# Fitting a nanobody to a DUF2158 protein

A methionine lies on one strand of our target, a DUF2158 domain-containing protein from Burkholderiaceae. The starting nanobody meets its flexible, greasy side chain with both CDR1 and CDR3, while CDR2 covers a nearby tryptophan.

Target: MTATTSQQEQQGDIVPHTTPYQTGDVFRLKSGGRPMTATWVGPVAFAPGIWLICEWFDASGKPQQGMFDAATLEPIVHA

Starting nanobody: DVQLQASGGGSVQAGGSLRLSCVASQNIDSLLAMGWYRQVPGSQRERVALIAGGNTDYAGSVEGRFTISRDNAKNSIYLQMNNLKPEDSAVYYCRAYTPESYWGQGTQVTVSS

Modelled complex:
């Protein structure tokens, strides 16, 4: 099922995207780990690439945050 | 590890101003980003301001009233807080990001009406 989701013009197929990383998206580390929600996306000082601040809850239910190179993350596909 | 020391909190009347400072233990030129967070009892810490890559970002509730800045020579960032409101009362924390992140100790800001 590619759709690709909530389609607007055509199937499903072509939805214009200007950035692949958006606040509200969910990721995990490629090395493994729990899901994390992006709350900030942008460049940083002194390092290349796109970086994210992500939030998650630890095992005791406390909120946590970290900053991650987008290259270390993979998106979590719904369903 | 990065050690951070925040200061400048205190009590002011609504409409007043405060300036928070945060000094880092290493050259802030090597850090990815720095920022200020705040927490009221019973709530999560929320990001108030971030400075990264020459850019700044603010929570909507403080935009136009708070300004984050950095001084590389002093290894410091600052948060200038103007037109303070009672809802700005919180413990404010400085944070620095390498690939890991580090917190400073909090400094209390209390705004009385």
């Amino acid at each position: 099922m590619t759709a690709t989701t909530s389609q607007q013009e055509q199937q499903g197929d072509i939805v214009p995207h200007t950035t692949p990383y958006q606040t509200g998206d969910v990721f995990r580390l490629k090395s493994g780990g729990r899901p994390m929600t992006a709350t900030w996306v942008g460049p940083v000082a002194f390092a290349p690439g796109i970086w994210l601040i992500c939030e998650w809850f630890d095992a005791s239910g406390k909120p946590q945050q970290g900053m991650f190179d987008a290259a270390t993350l993979e998106p979590i596909v719904h369903a | 590890d990065v050690q951070l020391q925040a200061s400048g909190g205190g009590s002011v009347q609504a409409g007043g101003s405060l300036r928070l400072s945060c000094v880092a233990s290493q050259n802030i030129d090597s850090l990815l980003a720095m920022g200020w967070y705040r927490q009221v009892p019973g709530s999560q810490r929320e990001r108030v301001a971030l400075i990264a890559g020459g850019n700044t970002d603010y929570a909507g509730s403080v935009e136009g009233r708070f300004t984050i800045s950095r001084d590389n020579a002093k290894n410091s960032i600052y948060l200038q807080m103007n037109n303070l409101k009672p809802e700005d009362s919180a413990v404010y924390y400085c944070r620095a990001y390498t690939p890991e992140s580090y917190w400073g100790q909090g400094t209390q800001v209390t705004v009385s009406s």

Structures and outcomes here are computed rather than measured, so read every change in binding as a prediction. Numbering runs sequentially along each chain, without an antibody scheme. Each variant is made from the working design, the best sequence so far.

## 1. A33I

With A33I, predicted binding deteriorates relative to the starting design. The CDR1 alanine rests against the target's M67, and a branched isoleucine may crowd that spot, though the variant has no reliable pose to confirm it. Alanine stays.

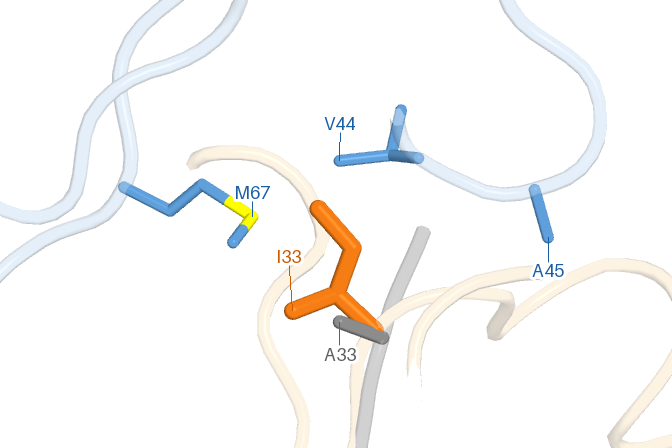
A33I overlaid on the earlier pose, with the old side chain gray, the new one orange and target V44, A45 and M67 blue. The close-ups each come from a single predicted structure, whose polar contacts are dashed; some don't hold up in repeat predictions, and the text doesn't count them.

## 2. L32Y

Once L32Y is introduced, the modelled interaction weakens. This CDR1 leucine nestles against target V44, W51 and M67, and its backbone hydrogen-bonds to that of A45. The tyrosine variant cannot be placed with confidence, so contacts don't explain the loss. It is set aside.

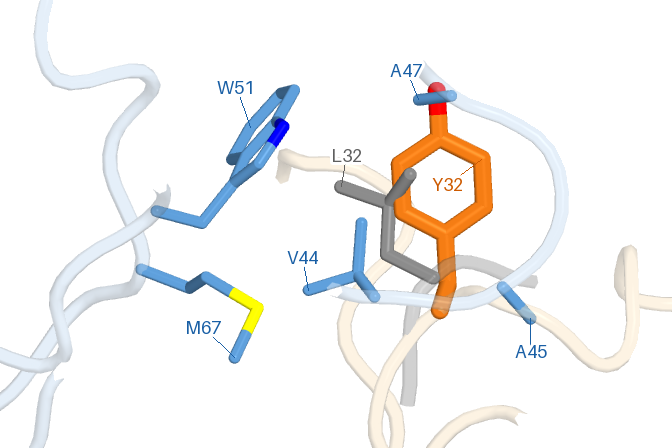
L32Y on the earlier pose, with target V44, A45, A47, W51 and M67.

## 3. L32Y and L50W

Against the working design, L32Y with L50W likely loses on predicted binding. The added mutation enlarges a CDR2 leucine that lies against target W40 and I53. The pose is uncertain, the tryptophan's own effect is unclear, and the pair is dropped.

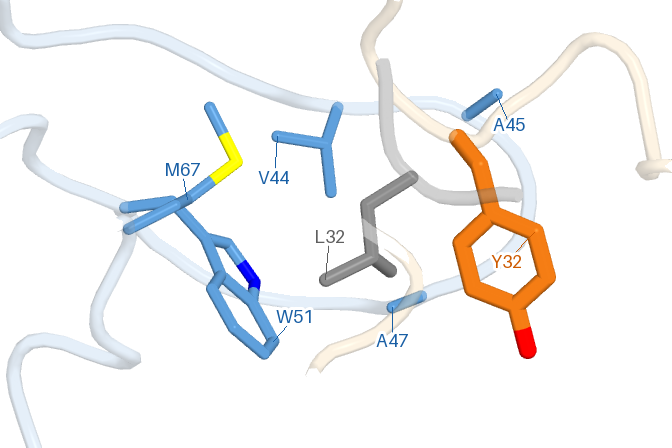
This variant's L32Y on the earlier pose, near target V44, W51 and M67.

## 4. Y97W

With Y97W, predicted binding improves greatly. The CDR3 tyrosine touches target I53 and M67; tryptophan keeps both and extends over Q65 and G66. The binder's P99 also gains contact with M67. The larger ring system probably covers these strands more fully, and W97 joins the working design.

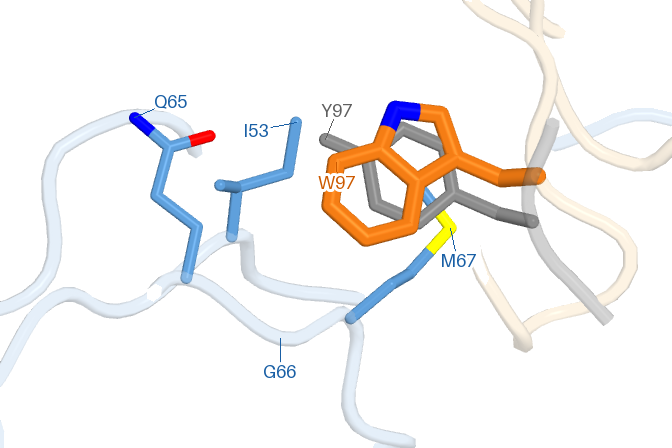
Y97W with target I53, Q65, G66 and M67.

## 5. L50D

Once L50D is introduced, the computed interaction weakens sharply, leaving no dependable pose. Aspartate would put a charge where leucine meets target W40 and I53, probably shedding water with little in return. Leucine stays.

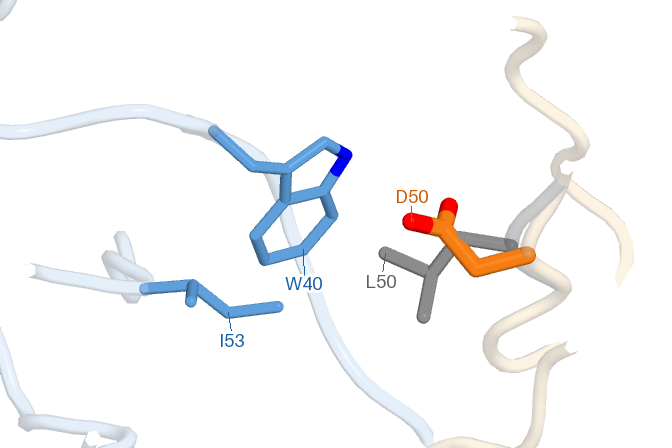
L50D on the earlier pose, beside target W40 and I53.

## 6. W97D

Against the working design, W97D is expected to lose heavily on binding. Its placement is unresolved, but a short, charged side chain seems a poor substitute for a ring system spanning target I53, Q65, G66 and M67. Tryptophan is retained.

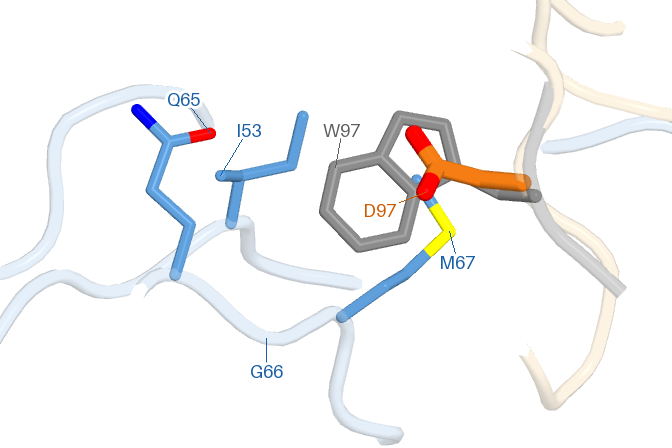
W97D on the earlier pose, with target I53, Q65, G66 and M67.

## 7. L31R

With L31R, predicted binding deteriorates severely. This CDR1 leucine only grazes target A45 and F46, so its contacts hardly explain the drop. Arginine might disturb the loop, but no trustworthy pose emerges. The mutation is discarded.

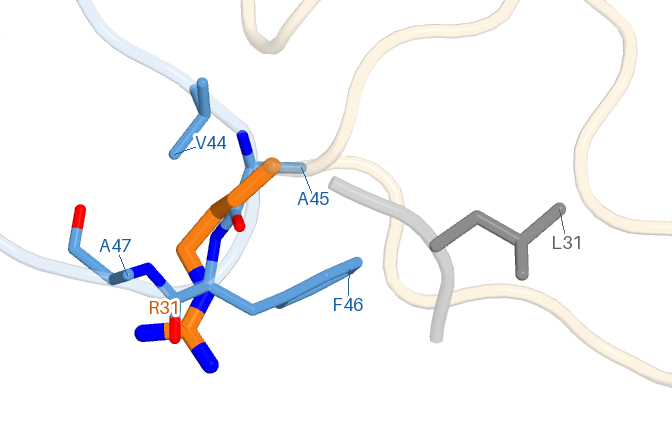
L31R on the earlier pose, near target V44, A45, F46 and A47.

## 8. A52G and P99Q

Once A52G and P99Q are introduced, the modelled interaction weakens. In CDR2, alanine presses on target W40 and V44, whereas glycine merely brushes P43, V44 and A45. In CDR3, proline's packing against target W51 and M67 fades to glancing contact.

The binder's G53 gains a backbone hydrogen bond to target P43, which binder N55 now touches too. However, binder Y37 loses its hydrogen bond to target Q65, and binder Q44 and L50 part from target P63 and I53, respectively. The losses seem to outweigh the gains, and neither mutation is kept.

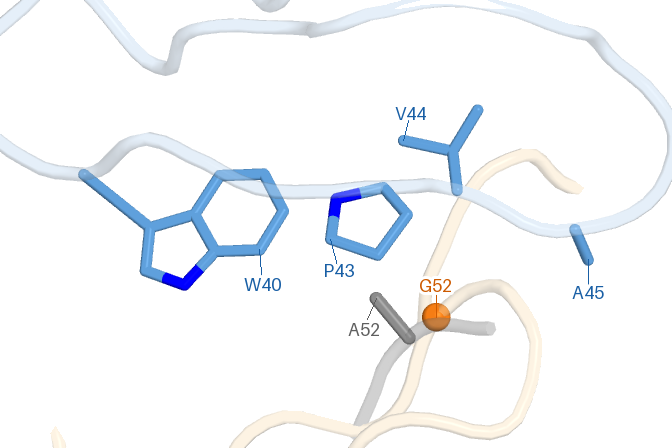
A52G with target W40, P43, V44 and A45.

## 9. D29H and A52P

Against the working design, D29H with A52P likely loses on predicted binding. In CDR1, histidine leans on target F46 as aspartate does. Proline keeps alanine's contacts and adds target P43 and a backbone hydrogen bond with A45, but binder Y37 loses its bond to target Q65. That loss may matter, though neither mutation can be singled out. Both are dropped.

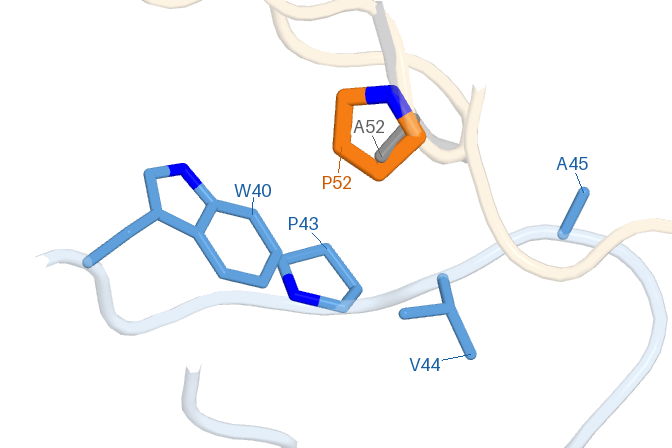
A52P with target W40, P43, V44 and A45.

## 10. S30T

With S30T, predicted binding is essentially unchanged. Serine and threonine both just skim target F46 from CDR1, so the extra methyl group apparently adds little. The working design keeps serine.

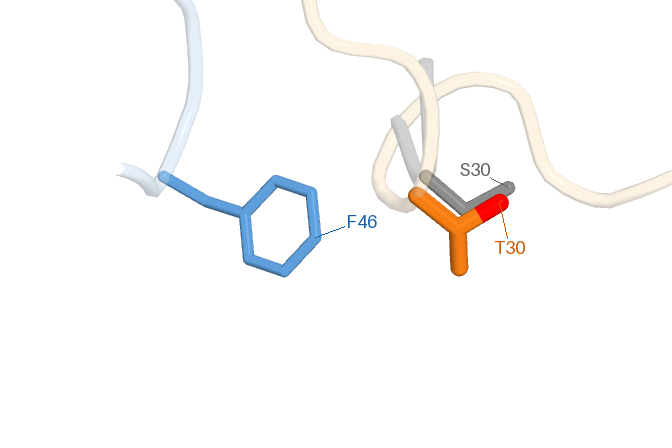
S30T beside target F46.

## 11. G53N

Once G53N is introduced, the computed interaction stays about the same. Asparagine turns a faint CDR2 contact with target P43, V44 and A45 into real packing, and binder Y37 settles against target Q65. Binder A52 loses target V44, perhaps offsetting those gains. Glycine stays.

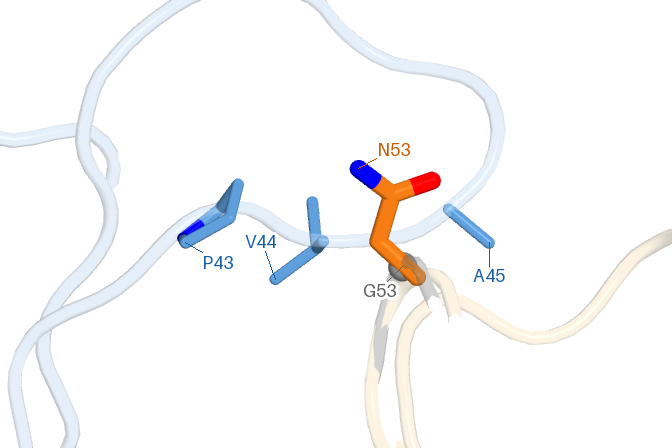
G53N with target P43, V44 and A45.

## 12. L31Y and L32W

Against the working design, L31Y with L32W is predicted to lose by a wide margin. Adjacent large aromatics replace the peripheral L31 and the L32 that fits against target V44, W51 and M67. Together they may overcrowd CDR1, although the pose is too uncertain to tell. Neither is carried forward.

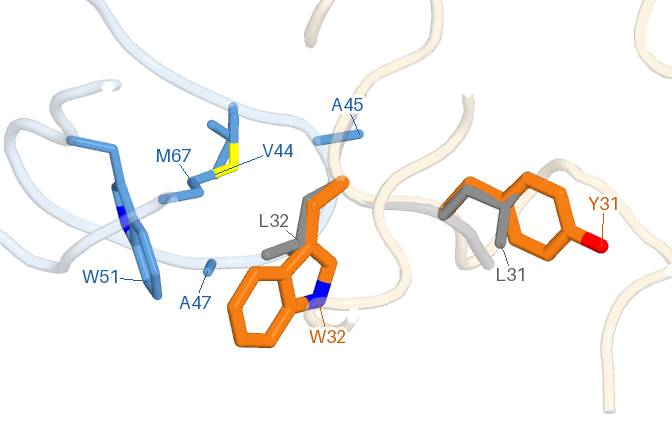
L31Y and L32W on the earlier pose, near target V44, W51 and M67.

## 13. S30R and L32Y

With S30R and L32Y, predicted binding improves. Arginine lies against target F46, which serine scarcely reaches. Tyrosine preserves leucine's contacts, including the backbone bond to target A45, and adds F46 and A47. Both enter the working design.

L32Y alone fares worse in the starting sequence, so context seems to matter. The difference could come from R30, W97 or both, and neither new mutation earns sole credit.

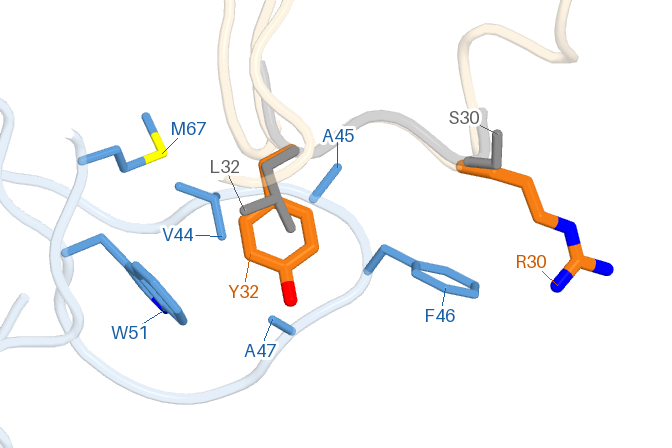
S30R and L32Y with target V44, A45, F46, A47, W51 and M67.

## 14. Y32S

Once Y32S is introduced, the modelled interaction weakens drastically, and no clear pose remains. Serine keeps a hydroxyl but lacks the ring, suggesting that the patch around target V44, W51 and M67 needs hydrophobic bulk. Tyrosine stays.

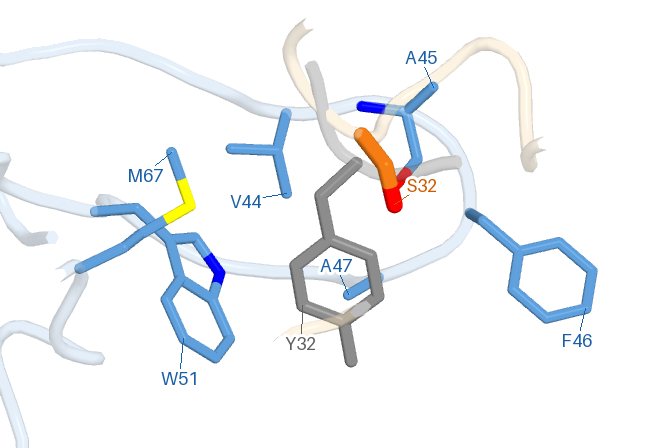
Y32S on the earlier pose, near target V44, F46, W51 and M67.

## 15. L31I

Against the working design, L31I likely wins on predicted binding. Both side chains make only marginal contact with target A45, so the contacts offer no explanation. Isoleucine branches closer to the backbone and might steady CDR1. It joins the working design.

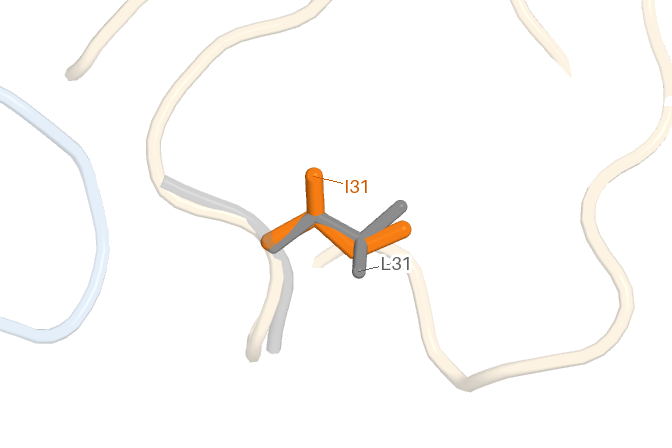
L31I, with no target residue close enough to draw.

## 16. Y32A and W97M

With Y32A and W97M, predicted binding deteriorates steeply. The variant removes the aromatic side chains that meet target M67 from CDR1 and CDR3, and it cannot be reliably positioned. Lost packing is a plausible cause, though each mutation's share is unknown. Both aromatics stay.

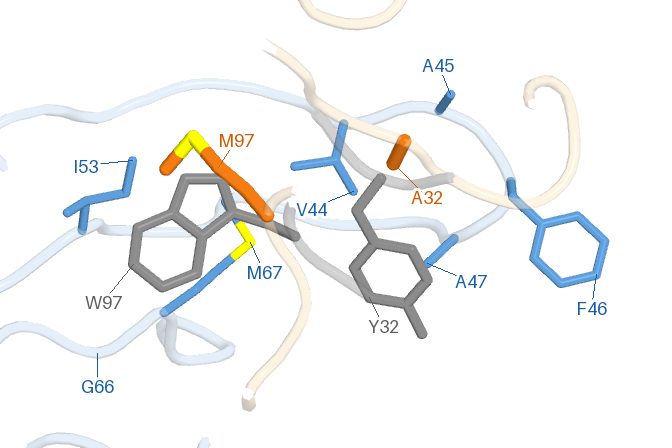
Y32A and W97M on the earlier pose, near target V44, I53, G66 and M67.

## 17. N55I and P99W

Once N55I and P99W are introduced, the computed interaction weakens greatly. N55 in CDR2 hardly reaches target P43, while P99 sits against target W51 and M67. Replacing the compact, rigid proline may disrupt CDR3, but with paired mutations and no firm pose, that is conjecture. Neither is kept.

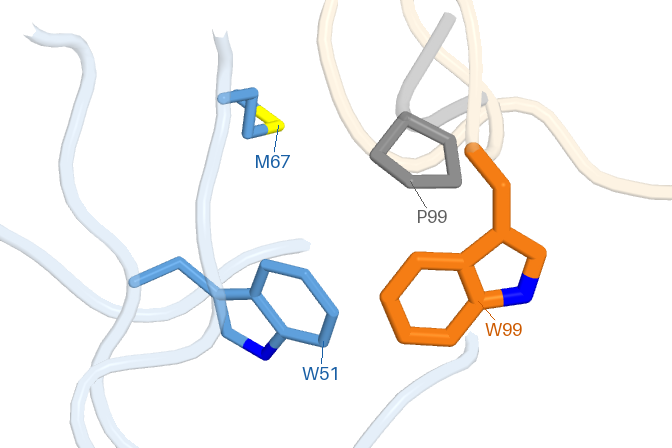
P99W on the earlier pose, beside target W51 and M67.

## The final design

The best design carries S30R, L31I, L32Y and Y97W. It is predicted to bind far better than the start, with a confidently modelled interface.

Final nanobody: DVQLQASGGGSVQAGGSLRLSCVASQNIDRIYAMGWYRQVPGSQRERVALIAGGNTDYAGSVEGRFTISRDNAKNSIYLQMNNLKPEDSAVYYCRAWTPESYWGQGTQVTVSS

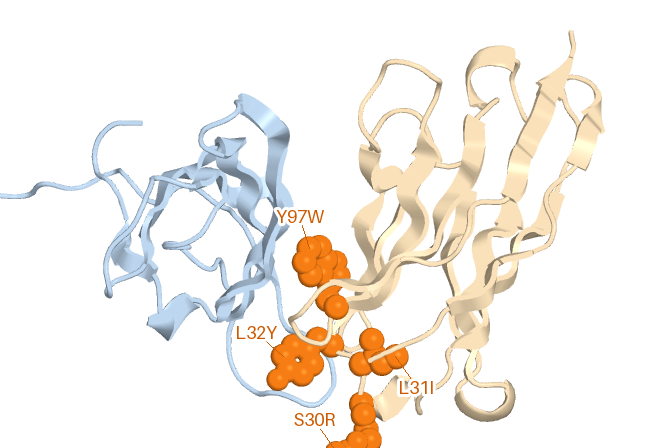
The final complex, with the target pale blue, the binder pale orange and the mutated side chains as orange spheres.

## What this target wants

The predictions favor broad hydrophobic coverage around target M67. Tryptophan at binder position 97 gives the largest gain, with proline at 99 packing alongside it. Position 32 suits a substantial side chain: leucine, or tyrosine in the company of R30 and W97. R30 reaches target F46, and isoleucine is preferred at 31 despite making little contact.

Over target W40, the favored design keeps the binder's nonpolar L50 and small A52, along with D57. In the framework, Q44 meets target P63 and R47 hydrogen-bonds to the backbone of target T39, while R95 in CDR3 bonds to target Q65. Binder positions 44, 47, 57 and 95 remain untested.

The predictions argue against aspartate at 50 or 97, arginine at 31, small side chains at 32 and isoleucine at 33. Tryptophan at 32, 50 or 99 and glycine or proline at 52 also fare poorly, but each appears only in a pair, so those warnings are less certain.